Engineer: The target is IrrE N-terminal-like domain-containing protein: MITQEFIIDRRYWKVYVYYDVTSKNATEIVTKLHEIGLPRSYIASAYATLNSNKLNQGLTQTNNRYKTSVIVFTKTSNASQFINSFVHEIGHLSNHIAVTYNLDLNGEEVQYIAGDIAQQMFKRCHTLMCDYCREY

The starting nanobody, numbered sequentially, is: EVKLVESGGGLVQPGGSLRLSCAASGSLSGFLLVGWYRQTPGKQRDLVADILTGGVANYGDSVKGRFTISRDNTKNTVYLQMNSLKPEDTAVYYCYGIDTSENEYWGQGTQVTVSS

Predicted starting complex, target first:
């Protein structure tokens, strides 16, 4: 499992990211979800998903009151599947932030937020975007 | 059928202590999370404390530092130690759990009254 944390947009949105997750990591991740105060049904649903050990799954969970999110990527079958999940989960996070700040979902600011998230995540996940790198 | 049964409620003076117990009719190991909510008349149920299967606890702001949740998997029981009790802690305390299959469980409630 690869982990990362960062703050988005100097606007104090805290993000925790877990990459290459298997069921062995489920307890650690649900502990983080519990710590950030997510609804207990969401924690149980996340546990069920992570404990299933299914490939190519992603989740994005947000507590907008505390401006804190957790993103999870389970183990992916190849780089293109990881990239698919990467874009999908960033889309969720940028929308959660946009809704919290009442931004125009069709506007440019949401797109810049998504790009900033991607740029920050790339620092830790770039090897997952390369099939050769994943083998090593 | 899994049931949660509370005990240990009662009347106590301000500054006093009580320990609530929640016994599970099945194994606690089947629960992802167990804990306590409380409700005063005319208000919604509020989180008091809960504990994950790994032992990590979370507390409501009004009870942090005064209440301690623990679990004993050998006795299939969750405890709430309530210290430095205040009149504001007067409520019905409900045991709550959610299992790894996402089923939710509520106890019948136990009355706690803090009064001089």
């Amino acid at each position: 499992m690869i982990t990362q944390e960062f703050i988005i947009d100097r606007r104090y949105w805290k993000v925790y990211v877990y990459y290459d997750v298997t069921s062995k990591n489920a307890t650690e991740i649900v502990t983080k979800l519990h710590e950030i105060g997510l609804p207990r049904s969401y924690i149980a649903s996340a546990y069920a998903t992570l404990n299933s050990n299914k490939l190519n799954q992603g989740l994005t969970q947000t507590n907008n009151r505390y401006k804190t999110s957790v993103i999870v990527f389970t183990k992916t079958s190849n780089a293109s599947q990881f990239i698919n999940s990467f874009v999908h989960e960033i889309g969720h996070l940028s929308n959660h932030i946009a809704v919290t700040y009442n931004l125009d979902l069709n506007g440019e600011e949401v797109q810049y937020i998504a790009g900033d998230i991607a740029q920050q995540m790339f620092k830790r996940c770039h090897t997952l975007m390369c099939d050769y790198c994943r083998e090593y | 059928e899994v049931k949660l049964v509370e005990s240990g409620g009662g009347l106590v003076q301000p500054g006093g202590s009580l320990r609530l117990s929640c016994a599970a009719s099945g194994s606690l190991s089947g629960f992802l999370l167990v804990g306590w909510y409380r409700q005063t008349p005319g208000k919604q149920r509020d989180l008091v404390a809960d504990i994950l299967t790994g032992g990590v606890a979370n507390y409501g702001d009004s009870v942090k530092g005064r209440f301690t949740i623990s679990r004993d998997n050998t006795k299939n029981t969750v405890y709430l130690q309530m210290n430095s009790l205040k009149p504001e802690d007067t409520a019905v305390y409900y045991c709550y759990g959610i299992d790894t299959s996402e089923n939710e469980y509520w106890g019948q409630g136990t009355q706690v009254t803090v009064s001089s």

Analyst: All structures and binding effects here are predicted by computation, not measured in a laboratory.

Engineer: What does L32Y do in the binder's CDR1?

Analyst: It is predicted to weaken binding greatly. The original leucine rests against I43, A44 and Y47 on a target helix, while the tyrosine variant has no reliable bound position. A large, rigid ring may not fit that patch.

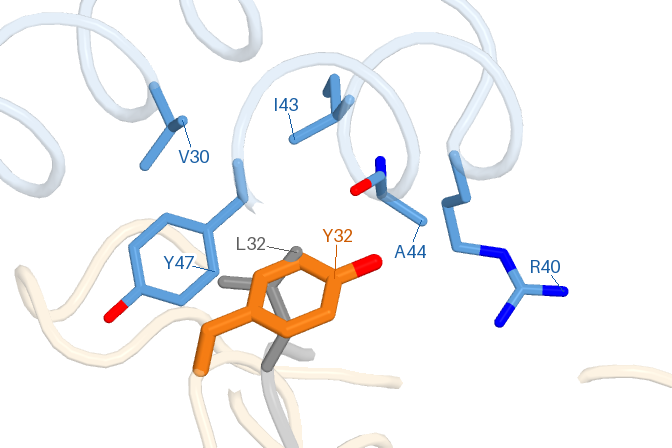
L32Y beside target I43, A44 and Y47, with the old side chain gray, the new one orange and target residues blue. These views use one predicted model apiece and draw its polar contacts as dashes; a bond that most other predictions lack is treated as absent in the text.

Engineer: And L32I at the same spot?

Analyst: The predicted effect is strongly negative, and the binder cannot be placed with confidence. Isoleucine matches leucine in size and hydrophobicity but branches nearer the backbone, which suggests that shape matters here.

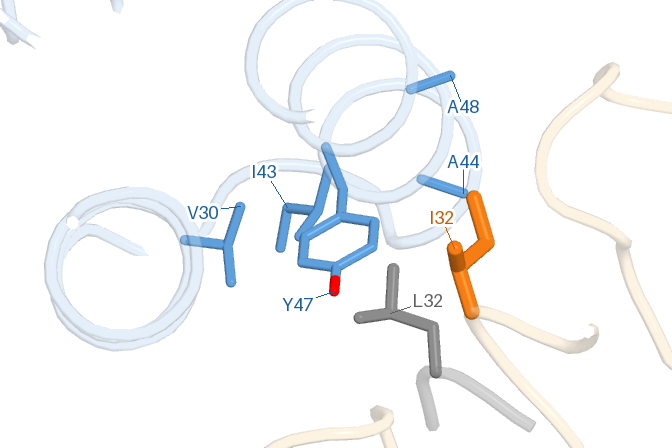
L32I with target I43, A44 and Y47.

Engineer: What about L33P+D50N, spanning CDR1 and CDR2?

Analyst: Predicted binding is much weaker. In the starting design, L33 lies against target R40, while D50 forms a salt bridge with R40 and a hydrogen bond with target H34. Proline restricts the backbone and asparagine removes the charge, but the resulting complex is too uncertain to blame either.

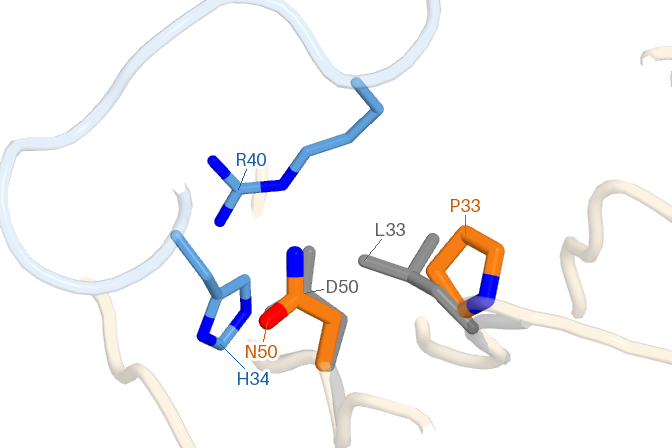
L33P+D50N overlaid on the earlier design's pose, near target H34 and R40.

Engineer: How does L32I+L33F fare?

Analyst: It is predicted to weaken binding sharply, with no dependable arrangement to inspect. Both leucines facing the target's R40 to Y47 stretch are replaced. L32I alone already has this effect, so the pair says little about phenylalanine at 33.

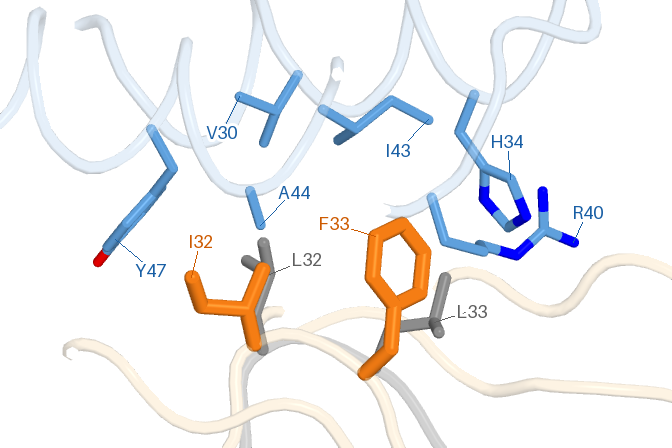
L32I+L33F with target R40, I43, A44 and Y47.

Engineer: What happens with L52P in CDR2?

Analyst: The predicted effect is large and negative. L52 sits against T31 and H34 on the other contacted target helix. Proline has less reach and no backbone NH, so it may lose that packing or distort the loop, though no trustworthy complex emerges to show it.

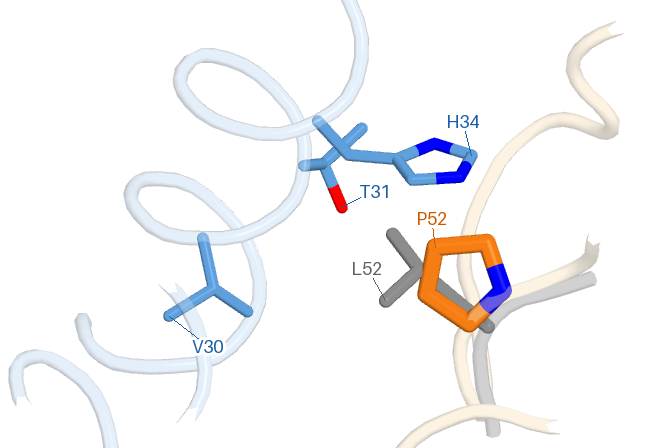
L52P superimposed on the earlier design's pose, beside target V30, T31 and H34.

Engineer: And I98R in CDR3?

Analyst: This is predicted to weaken binding substantially, leaving the docking unresolved. I98 covers the small, nonpolar target A44. A long, charged side chain probably suits that surface poorly, particularly with the target's positive R40 nearby.

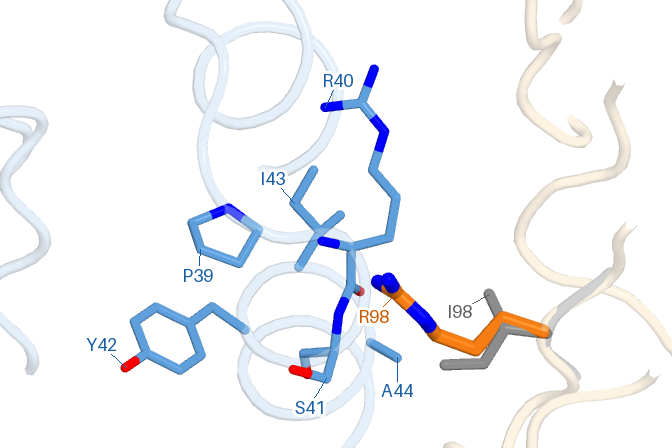
I98R laid onto the earlier design's pose, near target R40, S41 and A44.

Engineer: What does the CDR2 pair D50S+A57H do?

Analyst: Predicted binding falls steeply, and the binder's placement is uncertain. Serine lacks the charge and reach that D50 uses to engage target R40 and H34. Histidine adds bulk where A57 only grazes H34. Either could be responsible.

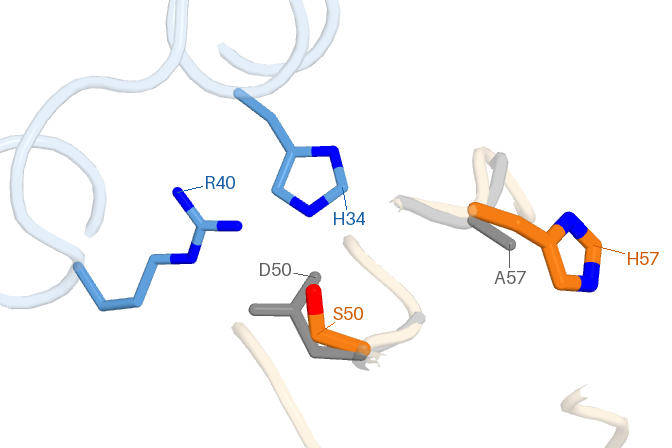
D50S+A57H placed on the earlier design's pose, with target H34 and R40.

Engineer: What about L32F?

Analyst: The predicted effect is strongly negative, without a credible bound structure. Phenylalanine lacks tyrosine's hydroxyl, so that group alone cannot explain the L32Y result. Taken with L32I, this suggests that the target patch at I43, A44 and Y47 prefers leucine's particular shape.

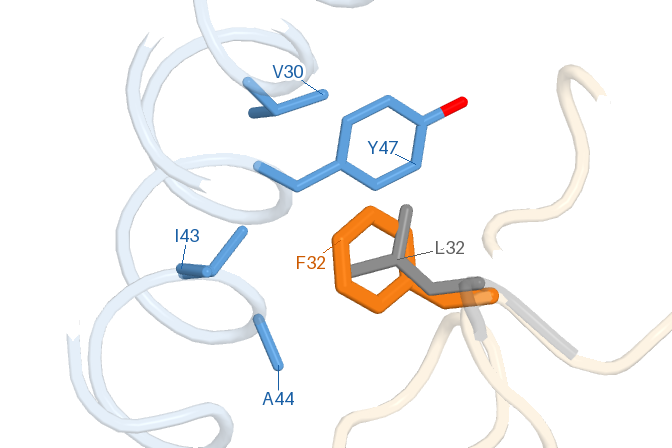
L32F beside target I43, A44 and Y47.

Engineer: And I98W?

Analyst: It is predicted to weaken binding greatly, and its position on the target is unclear. Tryptophan and arginine differ in chemistry but are both larger than isoleucine, so space over target A44 may be limited. The starting design remains the current lead.

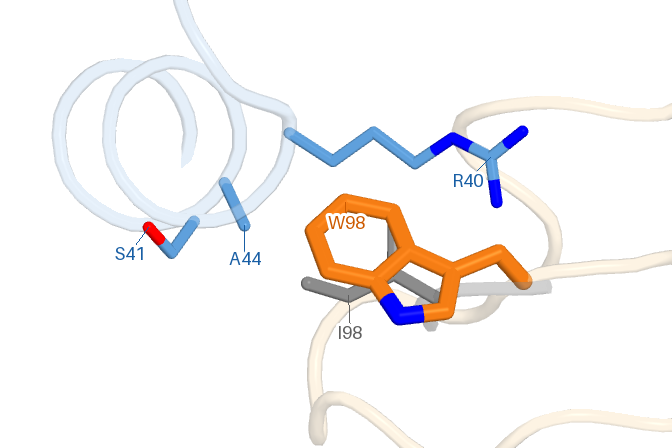
I98W with target R40, S41 and A44.

Engineer: What does V56S do in CDR2?

Analyst: It is predicted to strengthen binding. Valine rests on target T31, whereas serine hydrogen-bonds to target H34. This part of the helix offers polar partners, so a hydroxyl plausibly serves better than a purely nonpolar contact. The variant becomes the current lead.

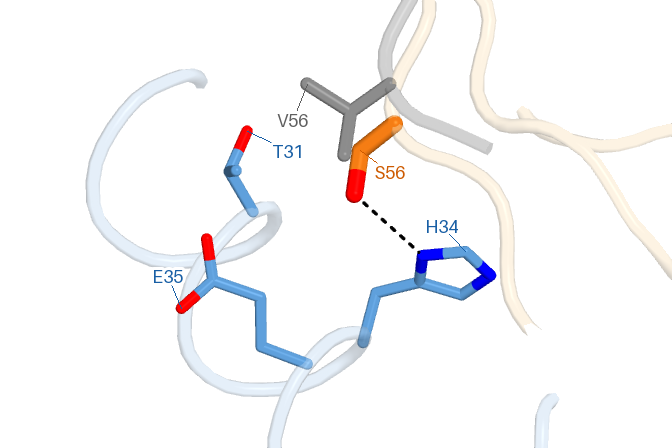
V56S near target T31, H34 and E35.

Engineer: On that background, what about E102D in CDR3?

Analyst: The predicted effect is negative. Glutamate lies along target A44 and S45, but the shorter aspartate only brushes A44. Elsewhere, binder L32 loses target I43 and A44, and D50 loses its salt bridge, although framework Y37 gains a hydrogen bond and packing with target R40. Since the charge is unchanged, length probably matters. The current lead keeps E102.

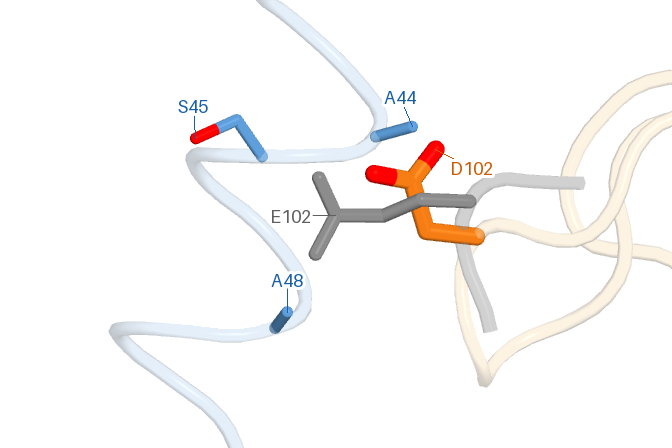
E102D with target A44, S45 and A48.

Engineer: How does N58R in CDR2 compare?

Analyst: It is predicted to strengthen binding greatly. Asparagine lies against target H34 and hydrogen-bonds to its backbone. Arginine also packs and hydrogen-bonds with H34, and extends to the backbone of L38 in the target loop beyond the helix. Its length and hydrogen-bond donors seem well suited to that turn.

Binder Y37 and Y96 also gain hydrogen bonds to target R40. The D50 salt bridge disappears, so it appears dispensable in this setting. N58R joins V56S in the current lead.

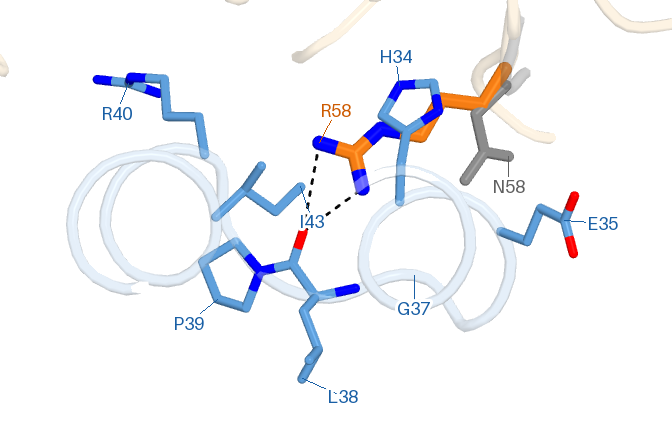
N58R among target H34, G37, L38 and R40.

Engineer: What about L52I+E102W?

Analyst: The predicted effect is strongly negative. Isoleucine keeps target T31 and H34 and adds V30. Tryptophan trades glutamate's contacts with target A44 and A48 for I43, A44 and Y47, and binder I98 and W106 gain contact with target R40.

However, binder L32 loses I43 and A44, and S56 loses its hydrogen bond to H34. The tryptophan may be crowding L32 off its patch, but the mutations are not separated. Neither is kept.

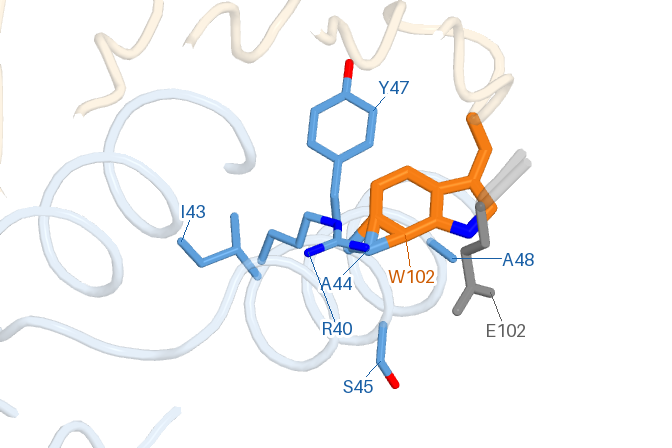
E102W with target I43, A44 and Y47.

Engineer: And G54W+S56H in CDR2?

Analyst: The pair is predicted to strengthen binding. G54 has no lasting target contact, while tryptophan lies against target T27, V30 and Y47 and hydrogen-bonds to T31. Histidine at 56 preserves the hydrogen bond to target H34 and adds packing with T31 and E35. Binder R58 gains a hydrogen bond to the H34 backbone, while L52 loses T31.

Both rings combine broad surfaces with polar groups, which may suit this partly polar helix, though their shares of the gain are unknown. This becomes the current lead.

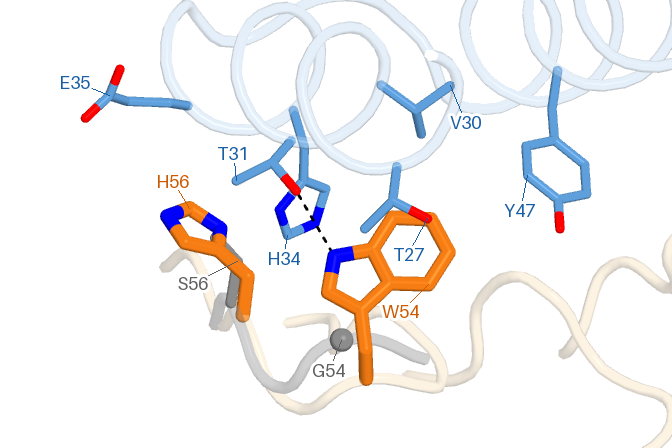
G54W+S56H with target T27, V30, T31, H34, E35 and Y47.

Engineer: What does S101N do in CDR3?

Analyst: Predicted binding is essentially unchanged. Neither serine nor asparagine touches the target consistently, which probably explains the indifference. The current lead retains S101.

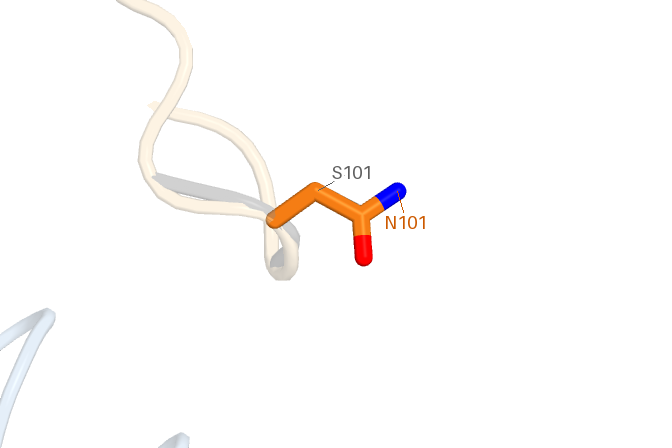
S101N, with no target residue near enough to be drawn.

Engineer: What about D50N+E102N?

Analyst: It is predicted to weaken binding markedly. N50 keeps the hydrogen bond to target H34 and adds packing there, while N102 touches target A44 but loses S45. Binder R58 gains contact with target G37, but loses a hydrogen bond to H34 and its link to the L38 backbone.

Removing both negative charges may unsettle the binder's arginine or reduce attraction to target R40, and position 102 is shortened again. Neither mutation is isolated, and neither is carried forward.

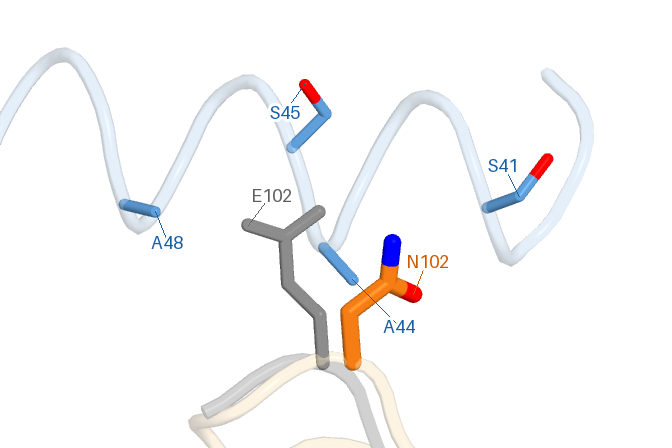
E102N beside target S41, A44, S45 and A48.

Engineer: Which design comes out best overall?

Analyst: The current lead, which differs from the start by G54W+V56H+N58R. It has a confidently modelled interface and is predicted to bind much more strongly. Its sequence is: EVKLVESGGGLVQPGGSLRLSCAASGSLSGFLLVGWYRQTPGKQRDLVADILTWGHARYGDSVKGRFTISRDNTKNTVYLQMNSLKPEDTAVYYCYGIDTSENEYWGQGTQVTVSS

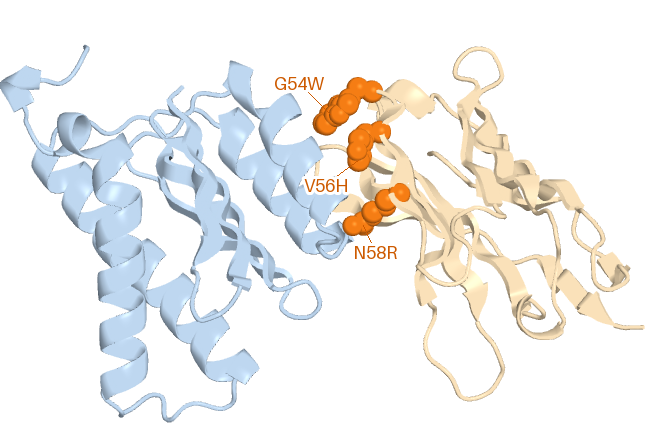
The final complex, with the target pale blue, the binder pale orange and the side chains changed from the start as orange spheres.

Engineer: What does this target want from a binder?

Analyst: Around the target helix from T27 to E35, the predictions favor CDR2 side chains that both pack and hydrogen-bond. The clearest case is arginine at 58, reaching target H34 and the L38 backbone. Tryptophan at 54 and histidine at 56 are favored as a pair, alongside the retained D50 and L52.

On the target helix from R40 to A48, they favor keeping leucine at 32, compact isoleucine at 98 and full-length glutamate at 102. In the final model, binder T100 also touches target Y47, and target R40 is surrounded by binder L33, Y37, Y96, I98 and W106, with a salt bridge from E104. Farther away, binder D61 hydrogen-bonds to target Y66.

The predictions argue against aromatic rings or isoleucine at 32, bulky residues at 98, proline at 52 and shortening 102. Replacing D50 also looks risky, although it only ever changes alongside another mutation.